Talk notes: a two-helix minibinder against a DUF3077 domain protein, one mutant at a time

Our target was a DUF3077 domain-containing protein from Pseudomonas, and our binder was a minibinder of 88 residues. The structures here are computed, and the changes in binding are a model's predictions, not observations. Each mutant was compared with the reference, meaning the best design so far, and replaced it only if it ranked better.

Target sequence: MNNDSPFIATVALEYPAPPAVQTILDSLGQVERGALAKRLNYLAKGHGDNSADFDWGVCVGYADMLFLTGRIDSYKQEALAKHAKELRSSR

Starting binder sequence: MIDKKTKKDLKKLIYDVAKNKLVKILKSSGDGGSYSEEKMKKDFKKMFEALIGLVAAELGISEEEIEYTDEELDKVVDEVLKKLKESR

The predicted pose of the binder on its target:
Amino acid sequence: MNNDSPFIATVALEYPAPPAVQTILDSLGQVERGALAKRLNYLAKGHGDNSADFDWGVCVGYADMLFLTGRIDSYKQEALAKHAKELRSSR
Amino acid sequence: MIDKKTKKDLKKLIYDVAKNKLVKILKSSGDGGSYSEEKMKKDFKKMFEALIGLVAAELGISEEEIEYTDEELDKVVDEVLKKLKESR
């Protein structure tokens, strides 16, 4: 539920991220950046009844969509997926 | 603003990505034993809707412009489970 919120554009990362992931966020429009940051934050800290595997799957899915739509290259896609895996492991 | 063909292509892309991630999650979980088919279908729907949110944000459109049914999503999950059993 939610998410129609006009505040998605203000969501920022709450946890450290490698430079490549920060570059991805900086390259996105504000709403997209907020959406990605939100999902990375959920993966890092948990959200509702989501499993770590589910939150991880969403983040990797975002990386795939960004790559397939031409927004990031394969190196950035891999860097985002690697960071998501690291966040999942610490949960 | 987005024509019907583009919406159809995006929907297919979202399905393909979500299906690929479900497979990845299931292979990573192994046979965790307690991940029920009902939970898988609930989680898949949540993932599909999250990916719609990203695409909608990118294009500046309403999420409602990408239409789908629970039956469609359930069929995708059934297909994934069948393929995983066949590949083992």

The starting binder laid two helices against the target. On helix 1, binder L13 and V17 met a greasy strip including target M65, while K21 paired its positive charge with target D64. Further along, K24 and S28 rested on target W56, and I25 sat by target D53 and G57. On helix 2, binder D43, K46 and M47 gathered around target F54. L51 and L54 covered target Y62, and A57 and E58 reached target V31, E32 and R71.

The first mutant carried K21Y, on helix 1. It ranked worse than the reference. K21 had lain along target V60 and G61 and formed a salt bridge with target D64. Tyrosine offers a ring but no positive charge, so the loss of that charge pairing probably hurt. The model did not settle on a placement for the new side chain.

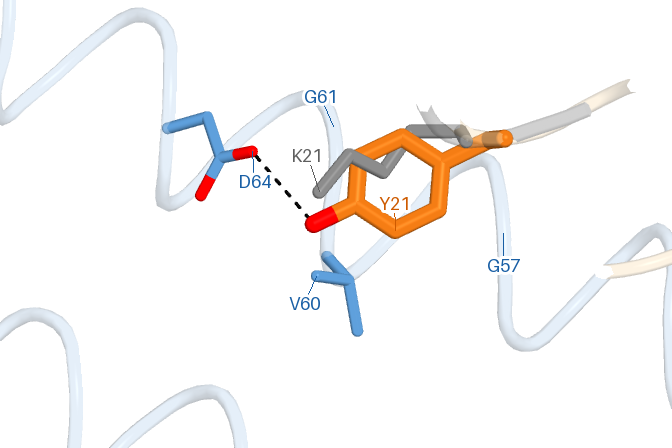
K21Y on the binder, with the old side chain in gray, the new one in orange and target residues G57, V60, G61 and D64 in blue. Only one of the repeated predictions is pictured each time, with dashes for its possible hydrogen bonds; the text goes by what most predictions agree on, which may be fewer bonds.

Next came a double mutant near the end of helix 2, A57V with E58K. This pair also ranked worse. A57 had touched target V31, and E58 had lain against target E32 and R71. Lysine should suit E32 by charge but not R71, and that second clash may have counted. With two mutations made together, the blame cannot be divided.

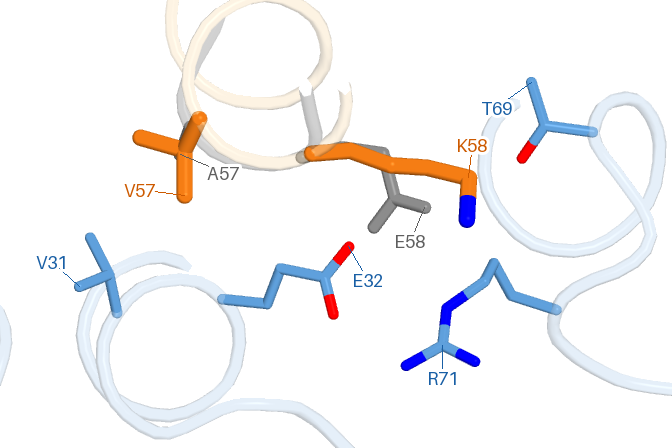
A57V and E58K on the binder, shown with target residues V31, E32, T69 and R71.

We then moved to the middle of the interface with K42Q and M47E. The double mutant ranked far worse. K42 had no steady partner on the target, but M47 was packed against target F54, G57 and V58. A charged glutamate is a poor match for such a greasy patch, which probably explains part of the drop.

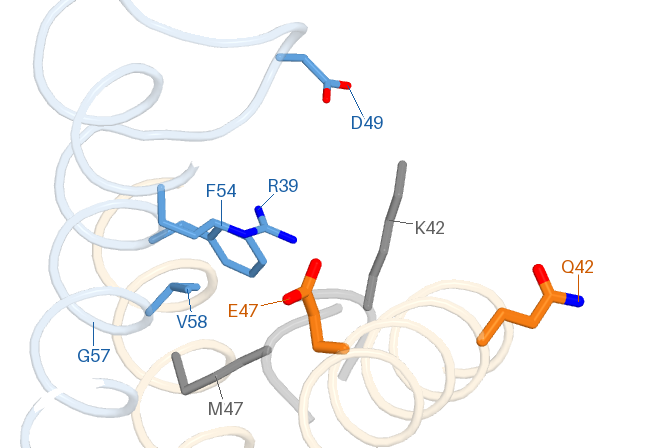
K42Q and M47E on the binder, shown with target residues R39, D49, F54, G57 and V58.

The following mutant joined K24R on helix 1 to K46G on helix 2. Its rank was far worse than the reference's. K24 had rested on target W56, and arginine would keep the positive charge there. K46 had hydrogen-bonded to target N50 and packed on F54, and glycine has no side chain to do either. That loss is the likelier cause, though this mutant alone could not prove it.

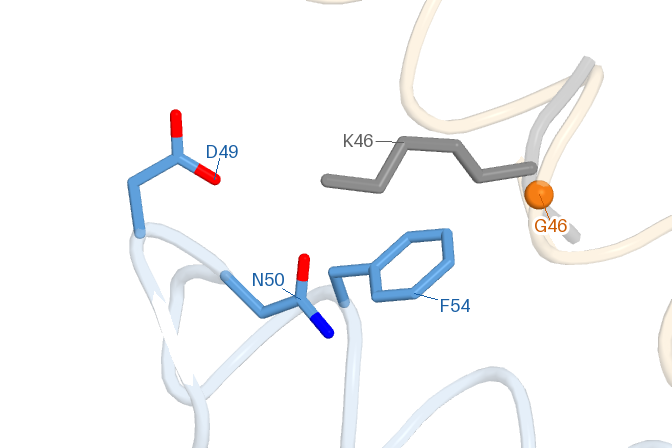
K46G, from the K24R and K46G mutant, shown with target residues D49, N50 and F54.

N20Y and S29H put two larger side chains on helix 1. Again the result was far worse. In the reference, N20 only grazed target D64 and S29 only grazed target D53, so little contact was at stake. Added bulk at the edge of the interface may have been the trouble, but the contacts do not show it.

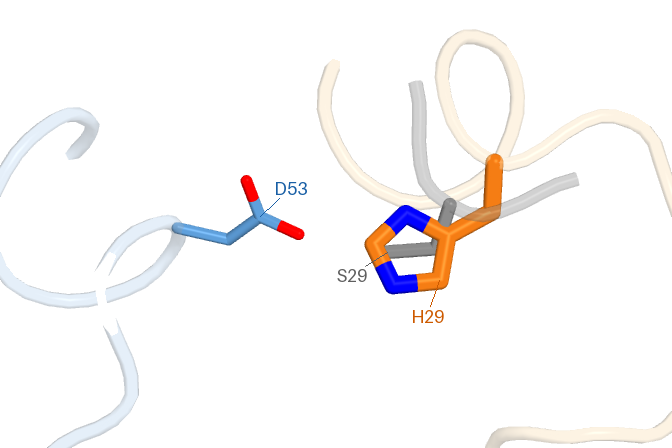
S29H, from the N20Y and S29H mutant, shown with target residue D53.

M47F returned to helix 2 as a single mutation. It ranked far worse, and here the whole effect belonged to one position. Phenylalanine is as greasy as methionine, so greasiness was not enough beside target F54, G57 and V58. The likely problem was the bulky, stiff ring in place of a flexible chain.

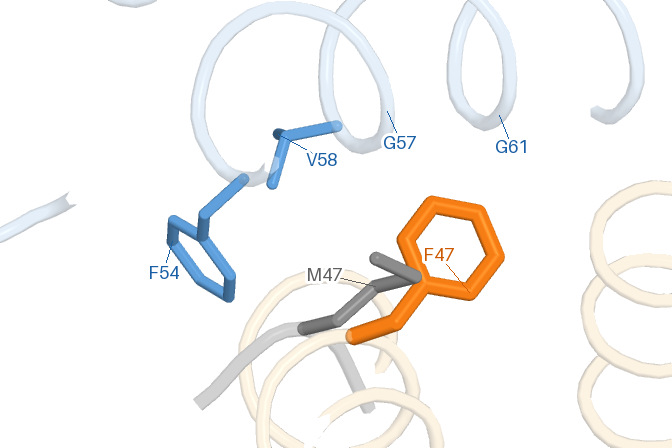
M47F on the binder, shown with target residues F54, G57, V58 and G61.

One turn along the same helix, L51Y was tried. This mutant ranked about level with the reference, which stayed as it was. L51 had packed on target G61 and Y62. Y51 kept both, added V58 and M65, and hydrogen-bonded to the backbone of target G57. Against that, binder M47 lost its touch on G57, and binder E63 came near target D4, a like charge. These gains and losses may roughly have cancelled.

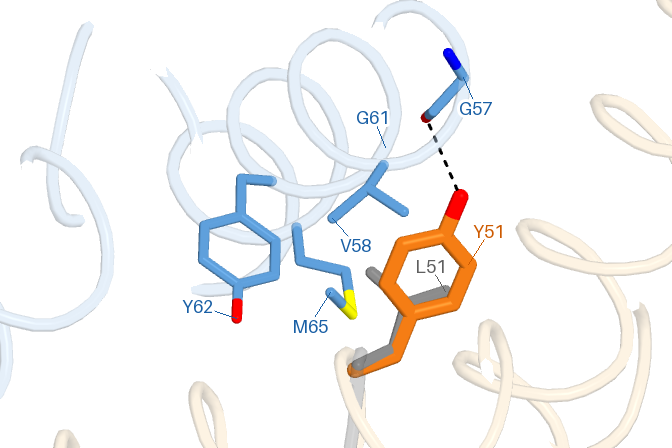
L51Y on the binder, shown with target residues G57, V58, G61, Y62 and M65.

D43T changed a residue nearer the start of helix 2. The mutant ranked far worse. D43 had packed on target F54, and threonine is smaller and carries no charge. One lost contact of that kind hardly accounts for so large a fall, so the cause remains open.

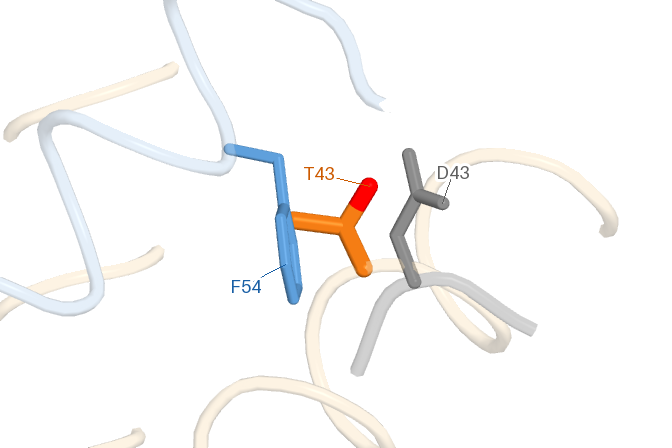
D43T on the binder, shown with target residue F54.

The next double mutant, S29A with A50V, touched both helices. It was ranked far worse. S29 had made only a slight contact with target D53. A50 sat closer in, where its backbone hydrogen-bonded to target Y62. Valine is bulkier than alanine and may have crowded that close approach, though S29A was changed at the same time.

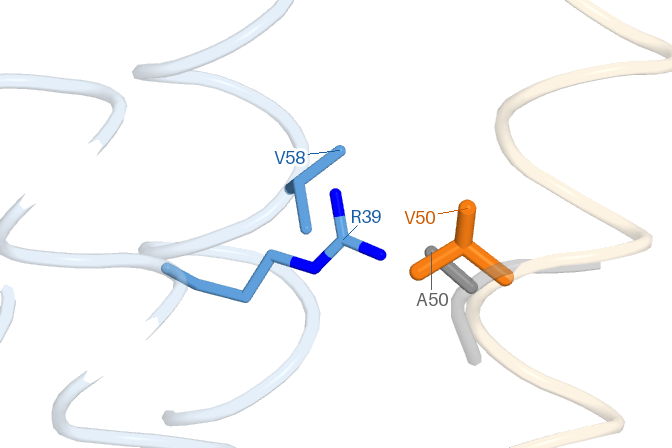
A50V, from the S29A and A50V mutant, shown with target residues R39 and V58.

K46P went back to a position seen earlier, this time alone. The ranking was far worse. Proline cannot replace lysine's charged, hydrogen-bonding chain near target N50 and F54, and it tends to disrupt a helix. Either could explain the fall. It also strengthened the suspicion that K46G had mattered in the earlier pair.

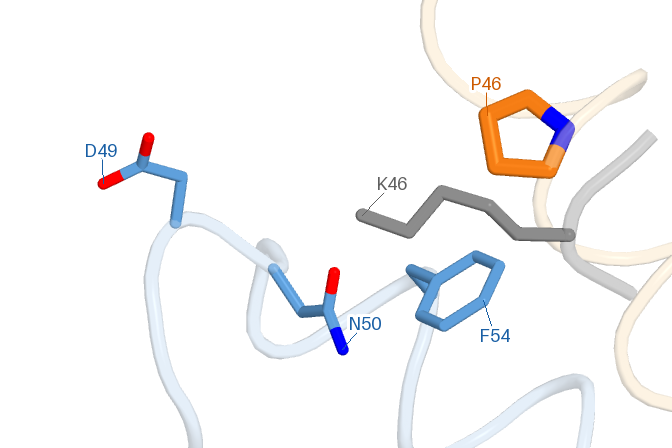
K46P on the binder, shown with target residues D49, N50 and F54.

M47V and E58I were then made together. This mutant ranked worse than the reference. Valine is greasy but shorter than methionine, so it may have reached less of target F54, G57 and V58. Isoleucine gave up the charge that E58 had held beside target R71. We could not tell which mutation cost more.

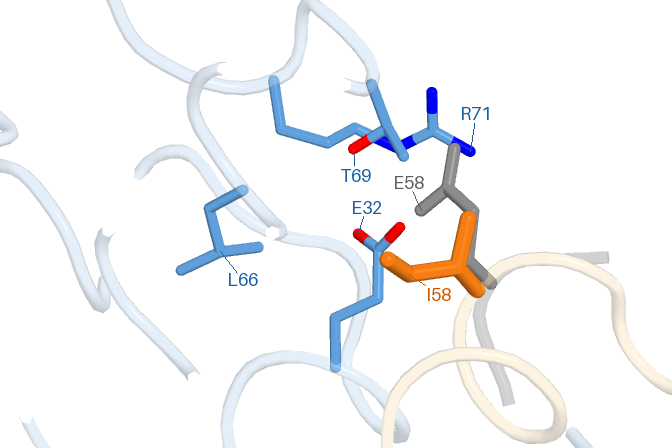
E58I, from the M47V and E58I mutant, shown with target residues E32, L66, T69 and R71.

K24E and L54A came as a pair, one on each helix. The outcome was far worse. K24E reversed the charge beside target W56, and L54A cut back a side chain that had packed on target E32 and Y62. Less greasy surface at 54 is a reasonable suspect, but the charge reversal was there too.

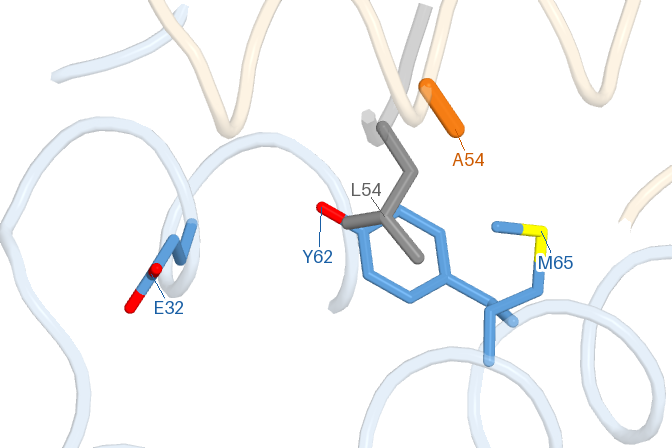
L54A, from the K24E and L54A mutant, shown with target residues E32, Y62 and M65.

V17I with V55L made two small changes, each adding a little greasy bulk. The mutant ranked worse. V17 had been packed against target G61, D64 and M65, while V55 only brushed M65. The space around V17 may have been too tight for a larger side chain, although V55L could have contributed.

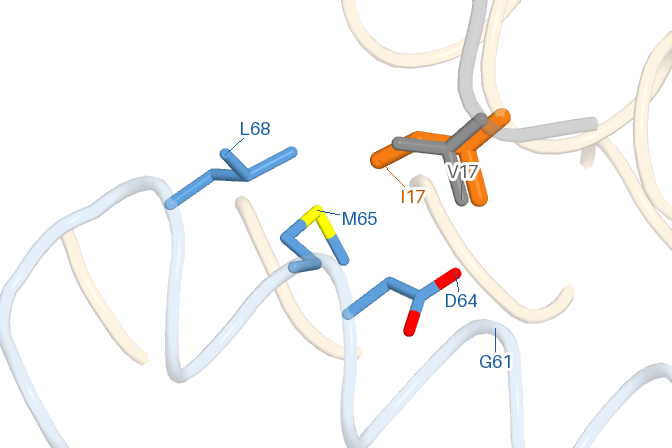
V17I, from the V17I and V55L mutant, shown with target residues G61, D64, M65 and L68.

L54H tested position 54 by itself. It ranked far worse, so this position was clearly sensitive in the model. Histidine is more polar than leucine and probably made a poorer cover for target Y62. That fits the earlier L54A pair, where greasy surface was also lost.

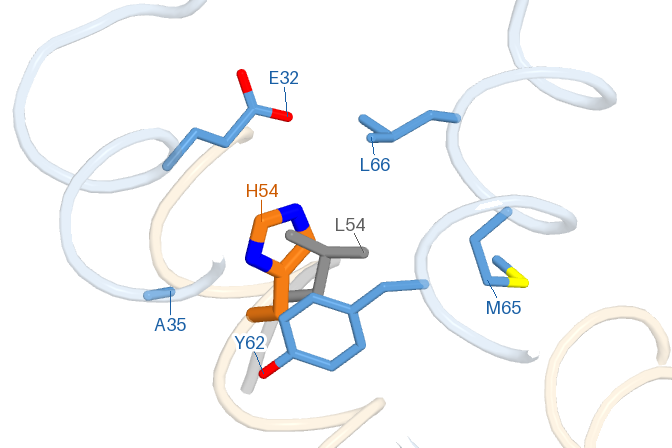
L54H on the binder, laid onto the earlier design's pose, with target residues E32, A35, Y62, M65 and L66.

I14R and E58D changed helix 1 and helix 2 together. They ranked far worse. I14 had lightly touched target M65, and arginine brought a charge to that greasy neighborhood, a likely cost. Aspartate kept the negative charge of E58 but is shorter, so it may have reached target R71 less well. The two effects were not separated.

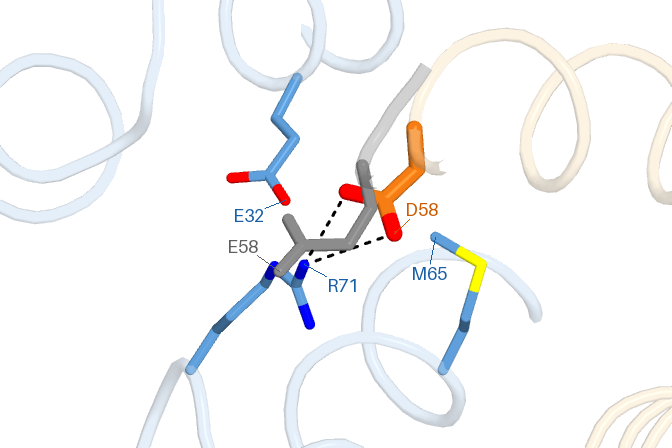
E58D, from the I14R and E58D mutant, shown with target residues E32, M65 and R71.

G53E placed a glutamate on helix 2, between L51 and L54. The mutant ranked far better and became the new reference. G53 had made no steady contact with the target. E53 formed salt bridges with target K38 and R39, hydrogen-bonded to Y62 and packed on I8. A negative charge facing two positive ones is the likely reason. Elsewhere, binder E58 also came to rest on target T69.

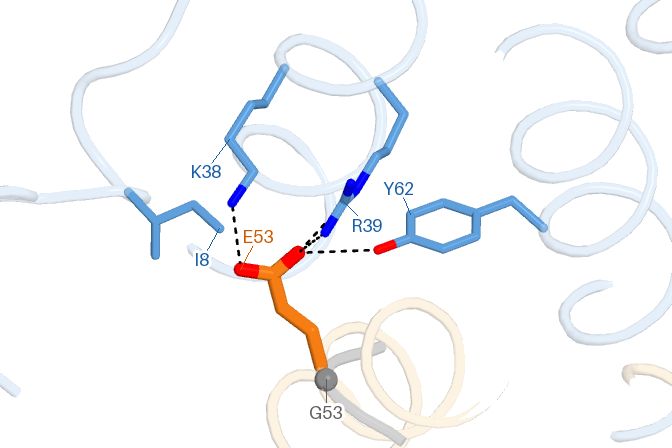
G53E on the binder, shown with target residues I8, K38, R39 and Y62.

With E53 now in the reference, V17K and I25Y were added on helix 1. This mutant ranked far worse. K17 did form a salt bridge with target D64, and Y25 hydrogen-bonded to target S51. But the contacts of V17 with G61 and of I25 with F54 and G57 disappeared. Binder K21 also came off G61, and K24 came off W56. The new polar contacts probably did not repay that lost packing.

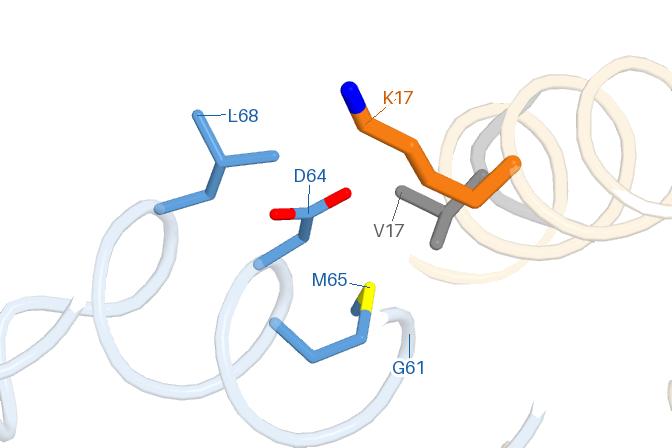
V17K, from the V17K and I25Y mutant, shown with target residues G61, D64, M65 and L68.

Still working from the E53 reference, we combined K5L, in a loop, with M47L. The pair ranked better and was carried forward. Residue 5 had no steady target contact before or after. L47 kept its packing on target F54 and V58 but gave up G57, while binder K42 gained a salt bridge with target D49. That opposite-charge pairing may have helped, but the gain cannot be credited to either mutation alone.

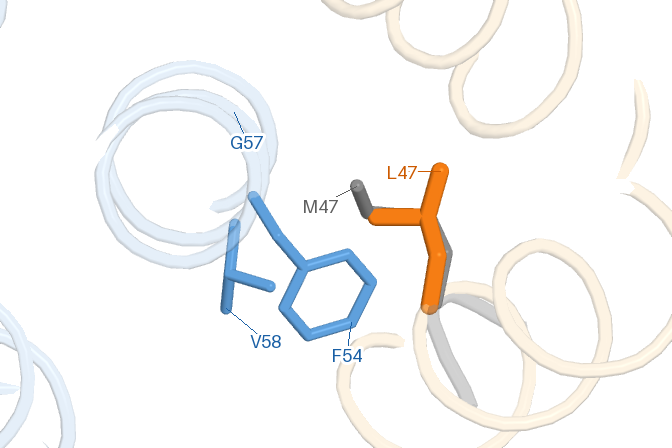
M47L, from the K5L and M47L mutant, shown with target residues F54, G57 and V58.

That last mutant was the best design overall. It differed from the start by K5L, M47L and G53E, and it was predicted to bind far better than the starting design.

Final binder sequence: MIDKLTKKDLKKLIYDVAKNKLVKILKSSGDGGSYSEEKMKKDFKKLFEALIELVAAELGISEEEIEYTDEELDKVVDEVLKKLKESR

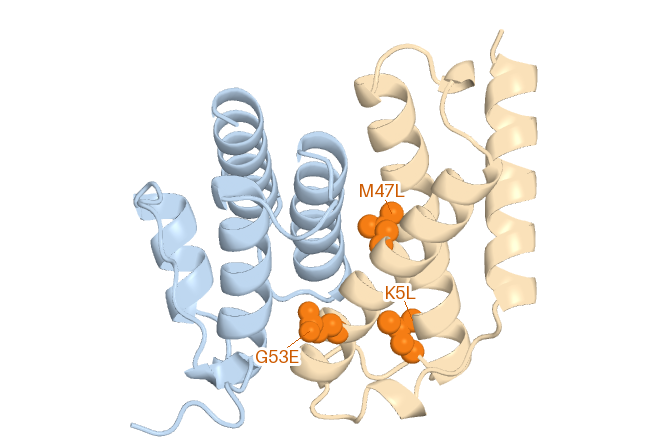
The whole final complex, with the target in pale blue, the binder in pale orange and the side chains that differ from the start as orange spheres.

So what does this target want from a binder? On helix 1, the predictions favor modest greasy side chains facing target G61, M65 and L68, with V17 in the center. Both mutants that changed V17 ranked lower, each with a partner mutation. They also favor a lysine at 21 to meet target D64, since tyrosine alone did worse there.

On helix 2, position 47 wants a flexible greasy side chain against target F54 and V58. Phenylalanine failed alone, glutamate and valine fared poorly in pairs, and leucine did well in a pair. Position 46 favors lysine, near target D49 and N50, and proline is best avoided. Leucine suits 54, over Y62, and histidine does not. At 51, leucine and tyrosine looked equally good. D43 is worth keeping, even though its contacts do not say why.

The clearest single lesson is at position 53, where a glutamate facing target K38 and R39 brought a large predicted gain. E58 is best left alone for now, despite sitting near target E32, because lysine, isoleucine and aspartate all appeared in lower-ranked pairs. In general, the predictions favor placing charge where the target offers its opposite, and keeping charge and excess bulk out of the greasy center.